User: The target is a PhiH1 repressor-like protein from Halobacteria, possibly a single domain: MRLSGDFMVICDERILEYLSENETGTPKQMEDSGLVRFSRSYITQRAKVLLNHGMLRHLGNGVYTLSEEGQQYLDGELDAATLEPKEE

The starting binder is a nanobody: QVQLVESGGGLVQAGGSLRLSCAASGFTISTYLNNWFRRAPGKEREFVAAIAKKRDRTFYTDSVQGRFTISRDHAKNTVSLQMNSLRPEDTAVYYCAAFQVGRPRGLDYWGQGTRVTVSA

The two are predicted to dock like this:
Amino acid sequence: MRLSGDFMVICDERILEYLSENETGTPKQMEDSGLVRFSRSYITQRAKVLLNHGMLRHLGNGVYTLSEEGQQYLDGELDAATLEPKEE
Amino acid sequence: QVQLVESGGGLVQAGGSLRLSCAASGFTISTYLNNWFRRAPGKEREFVAAIAKKRDRTFYTDSVQGRFTISRDHAKNTVSLQMNSLRPEDTAVYYCAAFQVGRPRGLDYWGQGTRVTVSA
């Protein structure tokens, strides 16, 4: 069972699932795949939120991959409510 | 014990080709997300290409799409980057990297880098 944090929305689940299956991706690729059914700009916004909570890694040029914490969340082994966002 | 070692860098004229190779020792390269990055003088390191451990899916940054090809040889435990139609702006130190994606927990590995210089 996944234990989501209050910061999380349904798009976040689709991004994490996409990256678990595909290992890397950009918001454009996620949008174009038909698997993350949200606008590219919204996917970009949510990817940054997930990055800031440590659930993704940013490889550069908008390319994301799943962190250990992101995979633990998908596996039901991490309570995402325990994750703290980065400050500016 | 664990290493990634790049080779194949050098000086080449614009329009030419080079093939970079990245040999892994101490671990199986295909169980990681394999990447090439590059750093031009005075700039930050940027992503160039990746090949996924599942289904060998490939991804490229826009500036190299159609010119560069990443591939993996499981038997030789290597990842390669074929670079065609080289331009002066491709001049950089190229780094091979192997990243642990998701689980299990592991370290990221980086090579030392190999220099590519593309002259006009």

Where does it sit?

Expert: On a patch of strands bordered by helices and loops. All structures and outcomes here are computed predictions, with nothing measured. Numbering runs sequentially along each chain, without an antibody scheme. Each step is compared with the reference, the best design so far.

User: What does R105N do in CDR3?

Expert: Predicted affinity falls. Arg105 forms a salt bridge with target Glu68, which neutral asparagine cannot make, and the variant has no reliable pose.

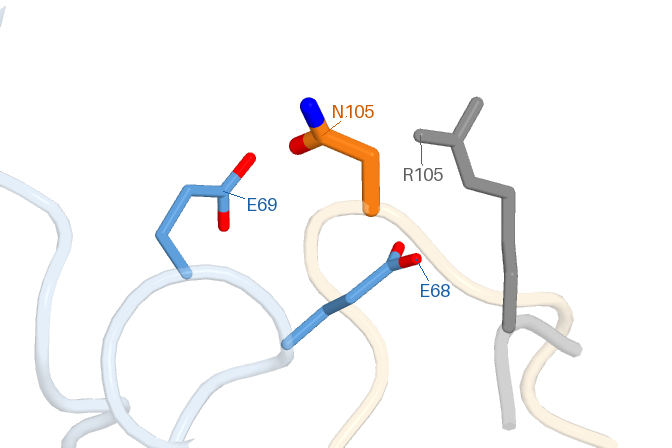
R105N overlaid on the earlier pose, with the old side chain gray, the new one orange, and target Glu68 and Glu69 blue. Only one of the repeated predictions is pictured each time, with dashes for its possible hydrogen bonds; a bond that most other predictions lack is treated as absent in the text.

User: And F59L, in CDR2?

Expert: It outperforms in silico and becomes the reference. Phenylalanine only grazes target Thr24 and Gln29, whereas leucine rests against target Val63. Binder Arg57 gains hydrogen bonds to target Tyr18 and the backbone of Asn22 and Thr24, suggesting a better-seated loop.

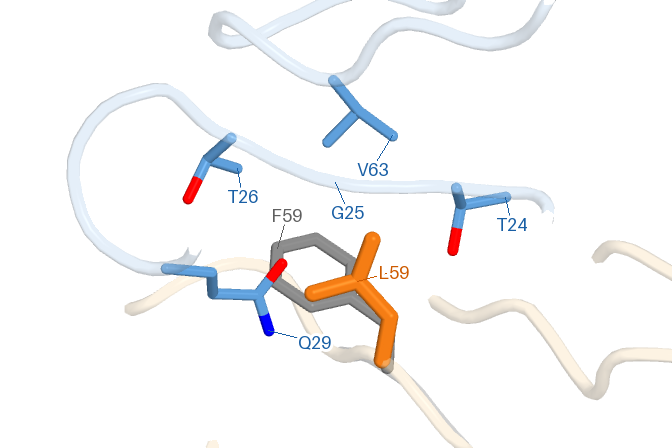
F59L beside target Thr24, Gln29 and Val63.

User: What about L33F, in CDR1?

Expert: Predicted affinity is about level, so Leu33 stays. Leucine touches target Thr24, and the ring also reaches Glu23 and Thr65. Losses elsewhere, including the bond to target Tyr18, may offset this.

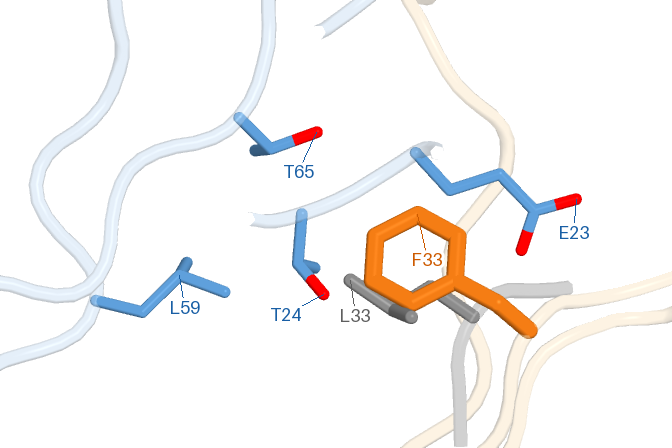
L33F with target Glu23, Thr24 and Thr65.

User: What happens with R105N on the current reference?

Expert: Predicted affinity rises, and the replacement is kept. Position 105 trades its salt bridge to target Glu68 for a hydrogen bond and packing with target Arg57, while binder Val101 and Pro104 settle against target Leu66 and Glu68. Only F59L distinguishes this from the earlier attempt, so the effect appears to depend on context.

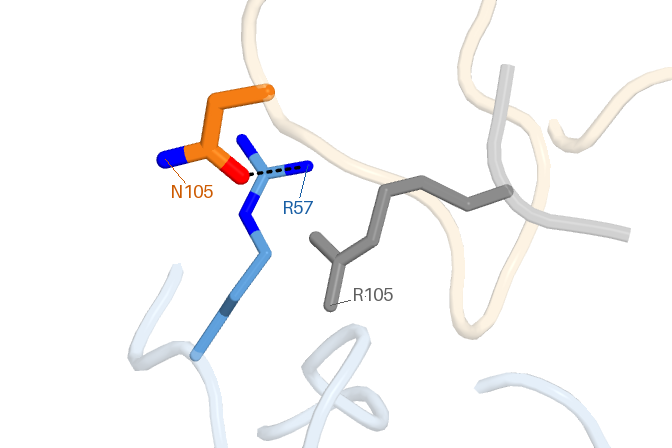
R105N near target Arg57, with the old binder overlaid on the new pose.

User: And P104N, next door?

Expert: It is a poorer predicted binder. Proline lies against target Glu68, while asparagine finds no lasting partner. Binder Gly102 also loses its backbone bond to target Leu66, so proline's rigidity may shape CDR3.

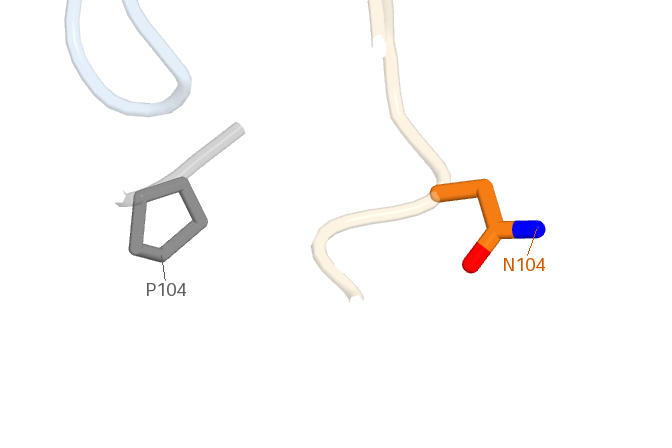
P104N, with the old binder overlaid on the new pose.

User: How does F99Y fare in CDR3?

Expert: It underperforms in silico. Both rings lie against target Arg57 and Leu59, so the contacts don't explain the drop.

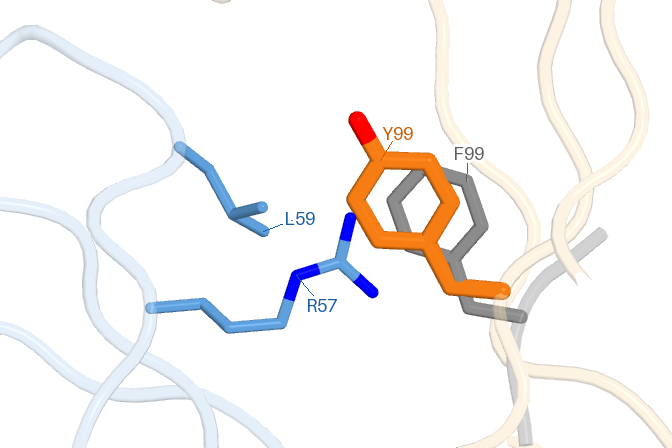
F99Y with target Arg57 and Leu59.

User: What does K53Y do in CDR2?

Expert: Predicted binding hardly changes, and Lys53 stays. Both residues touch target Glu23 and bond to it through their backbone, which may explain the tolerance.

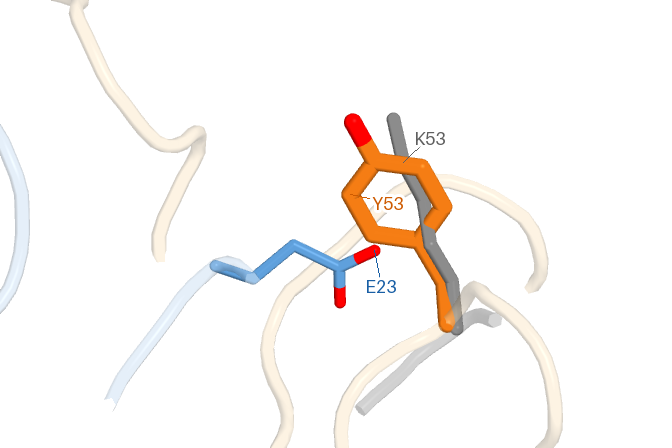
K53Y beside target Glu23.

User: And G102N, in CDR3?

Expert: Predicted affinity falls sharply. Glycine's backbone bond to target Leu66 gives way to a hydrogen bond and packing with target Gln71, and binder Asn105 loses its bond to target Arg57. The added side chain probably displaces the loop.

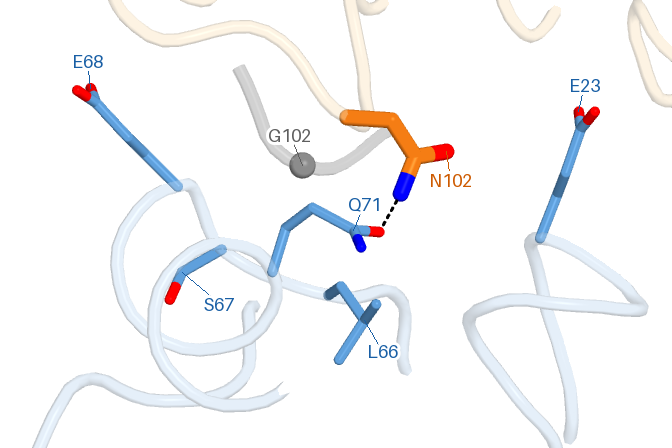
G102N with target Leu66 and Gln71.

User: What about D108Q, later in that loop?

Expert: It is far less likely to bind, by the model, and no dependable pose emerges. Asp108 forms a salt bridge with target Arg57, and glutamine lacks the necessary charge.

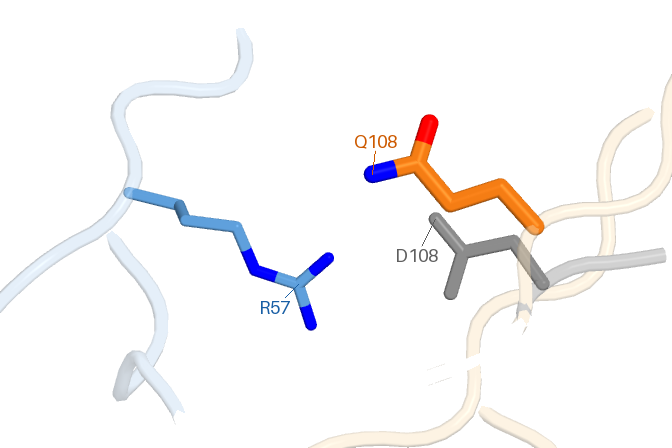
D108Q beside target Arg57.

User: And D108I?

Expert: This step also underperforms badly in silico. Isoleucine only brushes target Arg57, and binder Phe99 loses contact with that arginine. With polar and hydrophobic replacements both failing, the negative charge looks important.

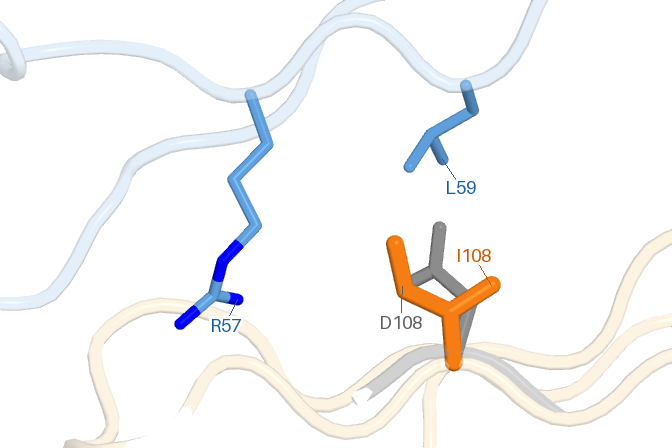
D108I near target Arg57 and Leu59, with the old binder overlaid on the new pose.

User: What does N105K do?

Expert: Predicted affinity falls. Lysine lies against target Glu68, giving up asparagine's hydrogen bond to target Arg57. A neutral amide plausibly suits that positive neighbor better than another cation.

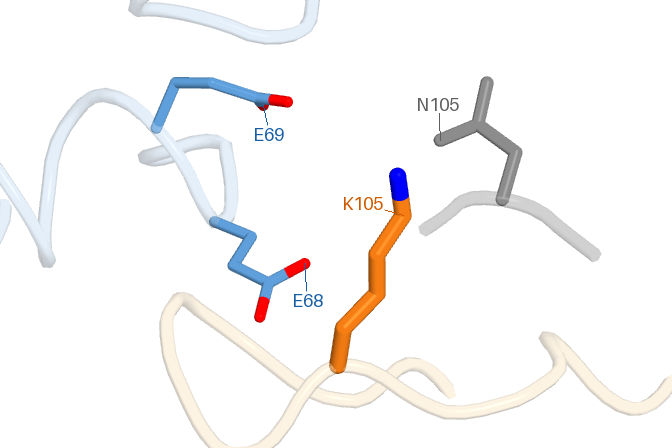
N105K near target Glu68 and Glu69, with the old binder overlaid on the new pose.

User: How about L59Y+G102A?

Expert: The pair gives a poorer predicted binder. Leucine touches target Gln29 and Val63; tyrosine touches Gln29 and hydrogen-bonds to Thr24. Alanine keeps the backbone bond to target Leu66 and adds one to Glu68, but binder Val101 leaves Leu66, and binder Arg57 loses its bonds to the target backbone. Neither replacement can be blamed alone.

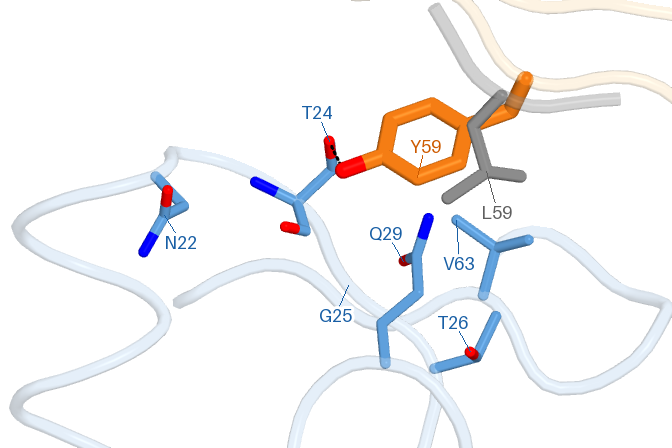
L59Y with target Thr24, Gln29 and Val63.

User: And G102Y?

Expert: Predicted affinity falls steeply, leaving no credible pose. A bulky ring probably cannot fit where glycine approaches the backbone of target Leu66.

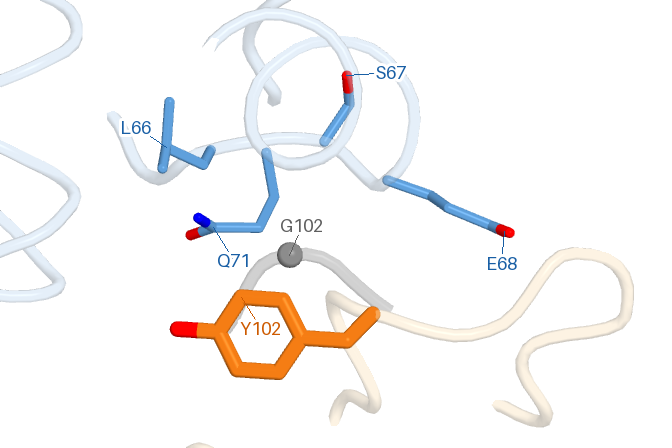
G102Y with target Leu66, Ser67, Glu68 and Gln71.

User: What about R57L, in the binder's CDR2?

Expert: It is less likely to bind, by the model. Arginine hydrogen-bonds to target Tyr18, Asn22 and Thr24. Leucine's side chain has no donors and merely skims Asn22.

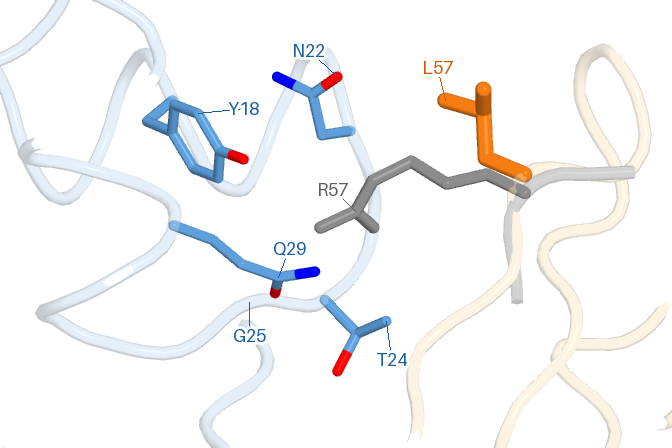
R57L with target Tyr18, Asn22 and Thr24.

User: What does L33R+K53L do?

Expert: It underperforms heavily in silico. In the reference, Leu33 touches target Thr24 and Lys53 meets target Glu23. The variant cannot be placed reliably, and this step doesn't separate the two effects.

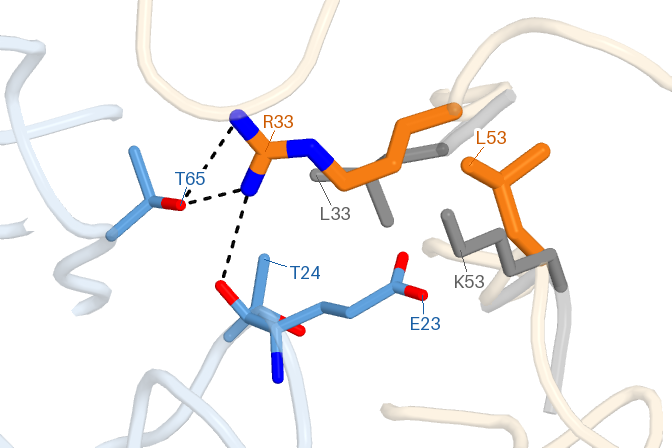
L33R+K53L with target Glu23, Thr24 and Thr65.

User: And L59G+P104A?

Expert: That is a much poorer predicted binder, with no settled pose. Glycine removes the side chain touching target Gln29 and Val63, while alanine replaces the ring against target Glu68. Lost packing and looser loops could both contribute.

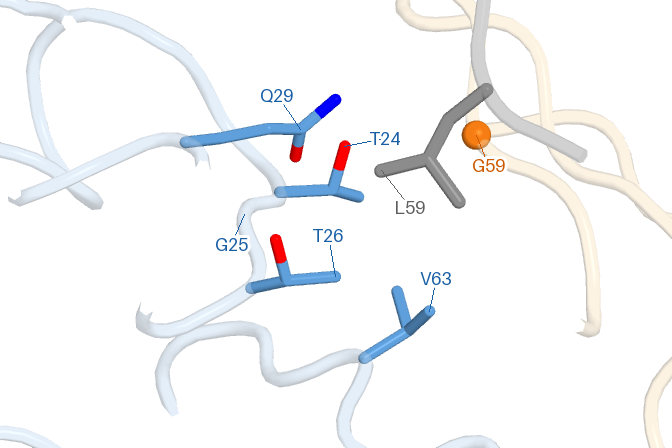
L59G with target Thr24, Gln29 and Val63.

User: What about L33R alone?

Expert: Predicted affinity falls sharply, again without a reliable pose, so this replacement is damaging even without K53L. A long, charged side chain seems ill-suited to leucine's place against target Thr24.

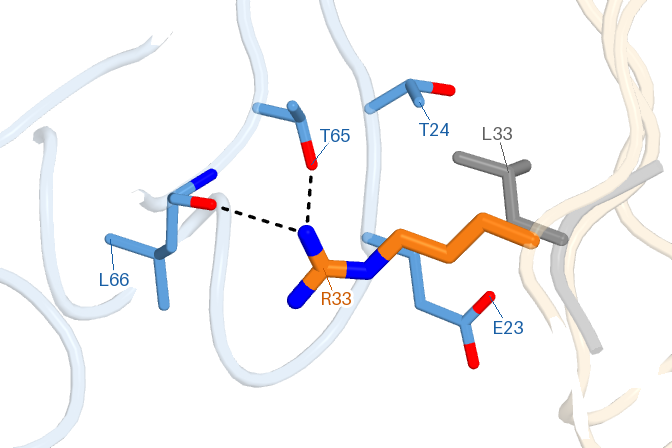
L33R with target Glu23, Thr24 and Thr65.

User: How does I29V+L59Y fare?

Expert: It is a better predicted binder and becomes the reference. Tyrosine keeps leucine's contacts with target Gln29 and Val63, adds Thr24 and Thr26, and hydrogen-bonds to Thr24 and Gln29, although binder Arg57 loses its bonds to the target backbone. Binder position 29, in CDR1, has no persistent contact before or after. Tyrosine's ring and hydroxyl plausibly suit this partly polar patch, but it underperforms in silico when paired with G102A, and no step isolates its contribution.

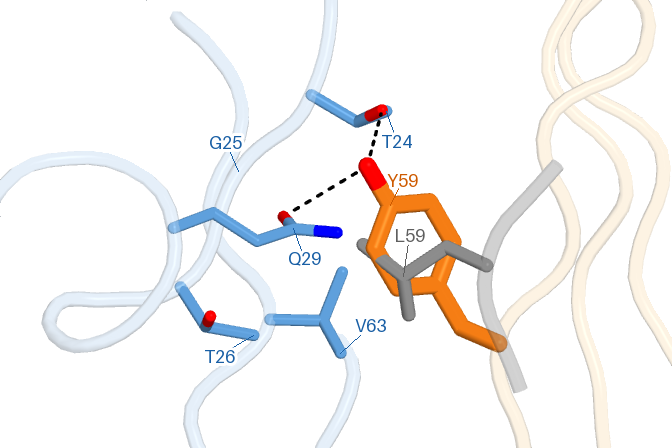
L59Y with target Thr24, Thr26, Gln29 and Val63.

User: And V101F+G102I, in CDR3?

Expert: The model makes it far less likely to bind. Valine touches target Glu23 and Thr65, whereas phenylalanine touches target Arg57 and Thr65. Isoleucine loses glycine's bond to target Leu66, and binder Asn105 parts from target Arg57. Crowding at 102 would fit earlier steps, though V101F may contribute.

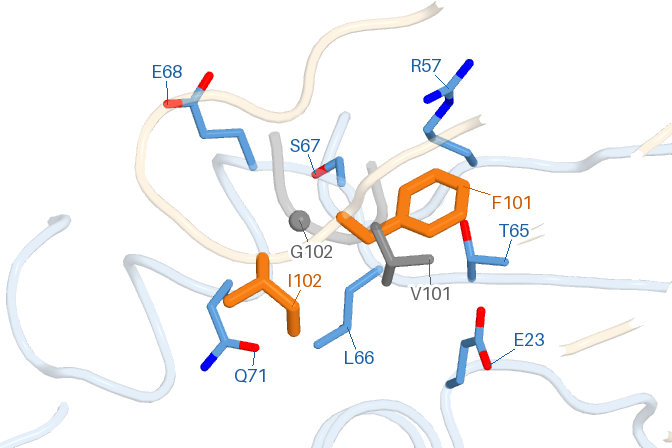
V101F+G102I with target Glu23, Arg57, Thr65 and Leu66.

User: Which design is best overall?

Expert: The one carrying I29V+F59Y+R105N relative to the start: QVQLVESGGGLVQAGGSLRLSCAASGFTVSTYLNNWFRRAPGKEREFVAAIAKKRDRTYYTDSVQGRFTISRDHAKNTVSLQMNSLRPEDTAVYYCAAFQVGRPNGLDYWGQGTRVTVSA

It is a far better predicted binder than the starting nanobody, with moderate confidence in its modelled interface.

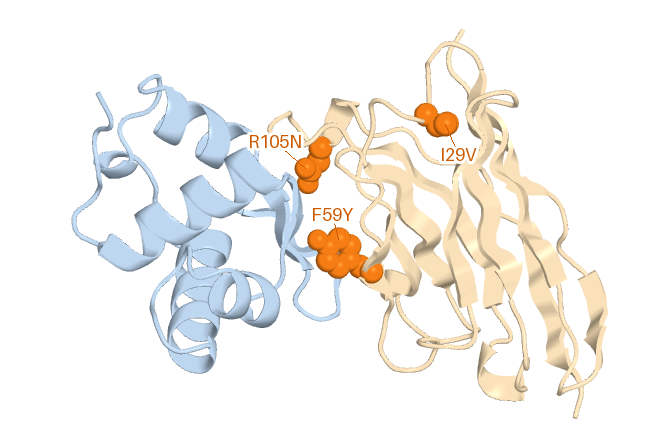
The final complex, with the target pale blue, the binder pale orange and the side chains of I29V+F59Y+R105N as orange spheres.

User: What does this target want from a binder?

Expert: The predictions favor surrounding target Arg57 with a negative charge at binder position 108, phenylalanine at 99 and, once Phe59 is replaced, a neutral amide at 105. They also favor Gly102, bonded to the backbone of target Leu66, and rigid Pro104 against target Glu68.

Outside CDR3, they favor a hydrophobic residue at binder position 33, a hydrogen-bonding arginine at 57 facing target Tyr18, and leucine at 59 or, together with Val29, tyrosine. Binder Lys53 bonds through its backbone and can give way to tyrosine. Framework Phe47 covers target Leu59 and Val63, though no step tests it.

The binder changes to avoid most are side chains larger than alanine at 102, loss of the charge at 108 and arginine at 33.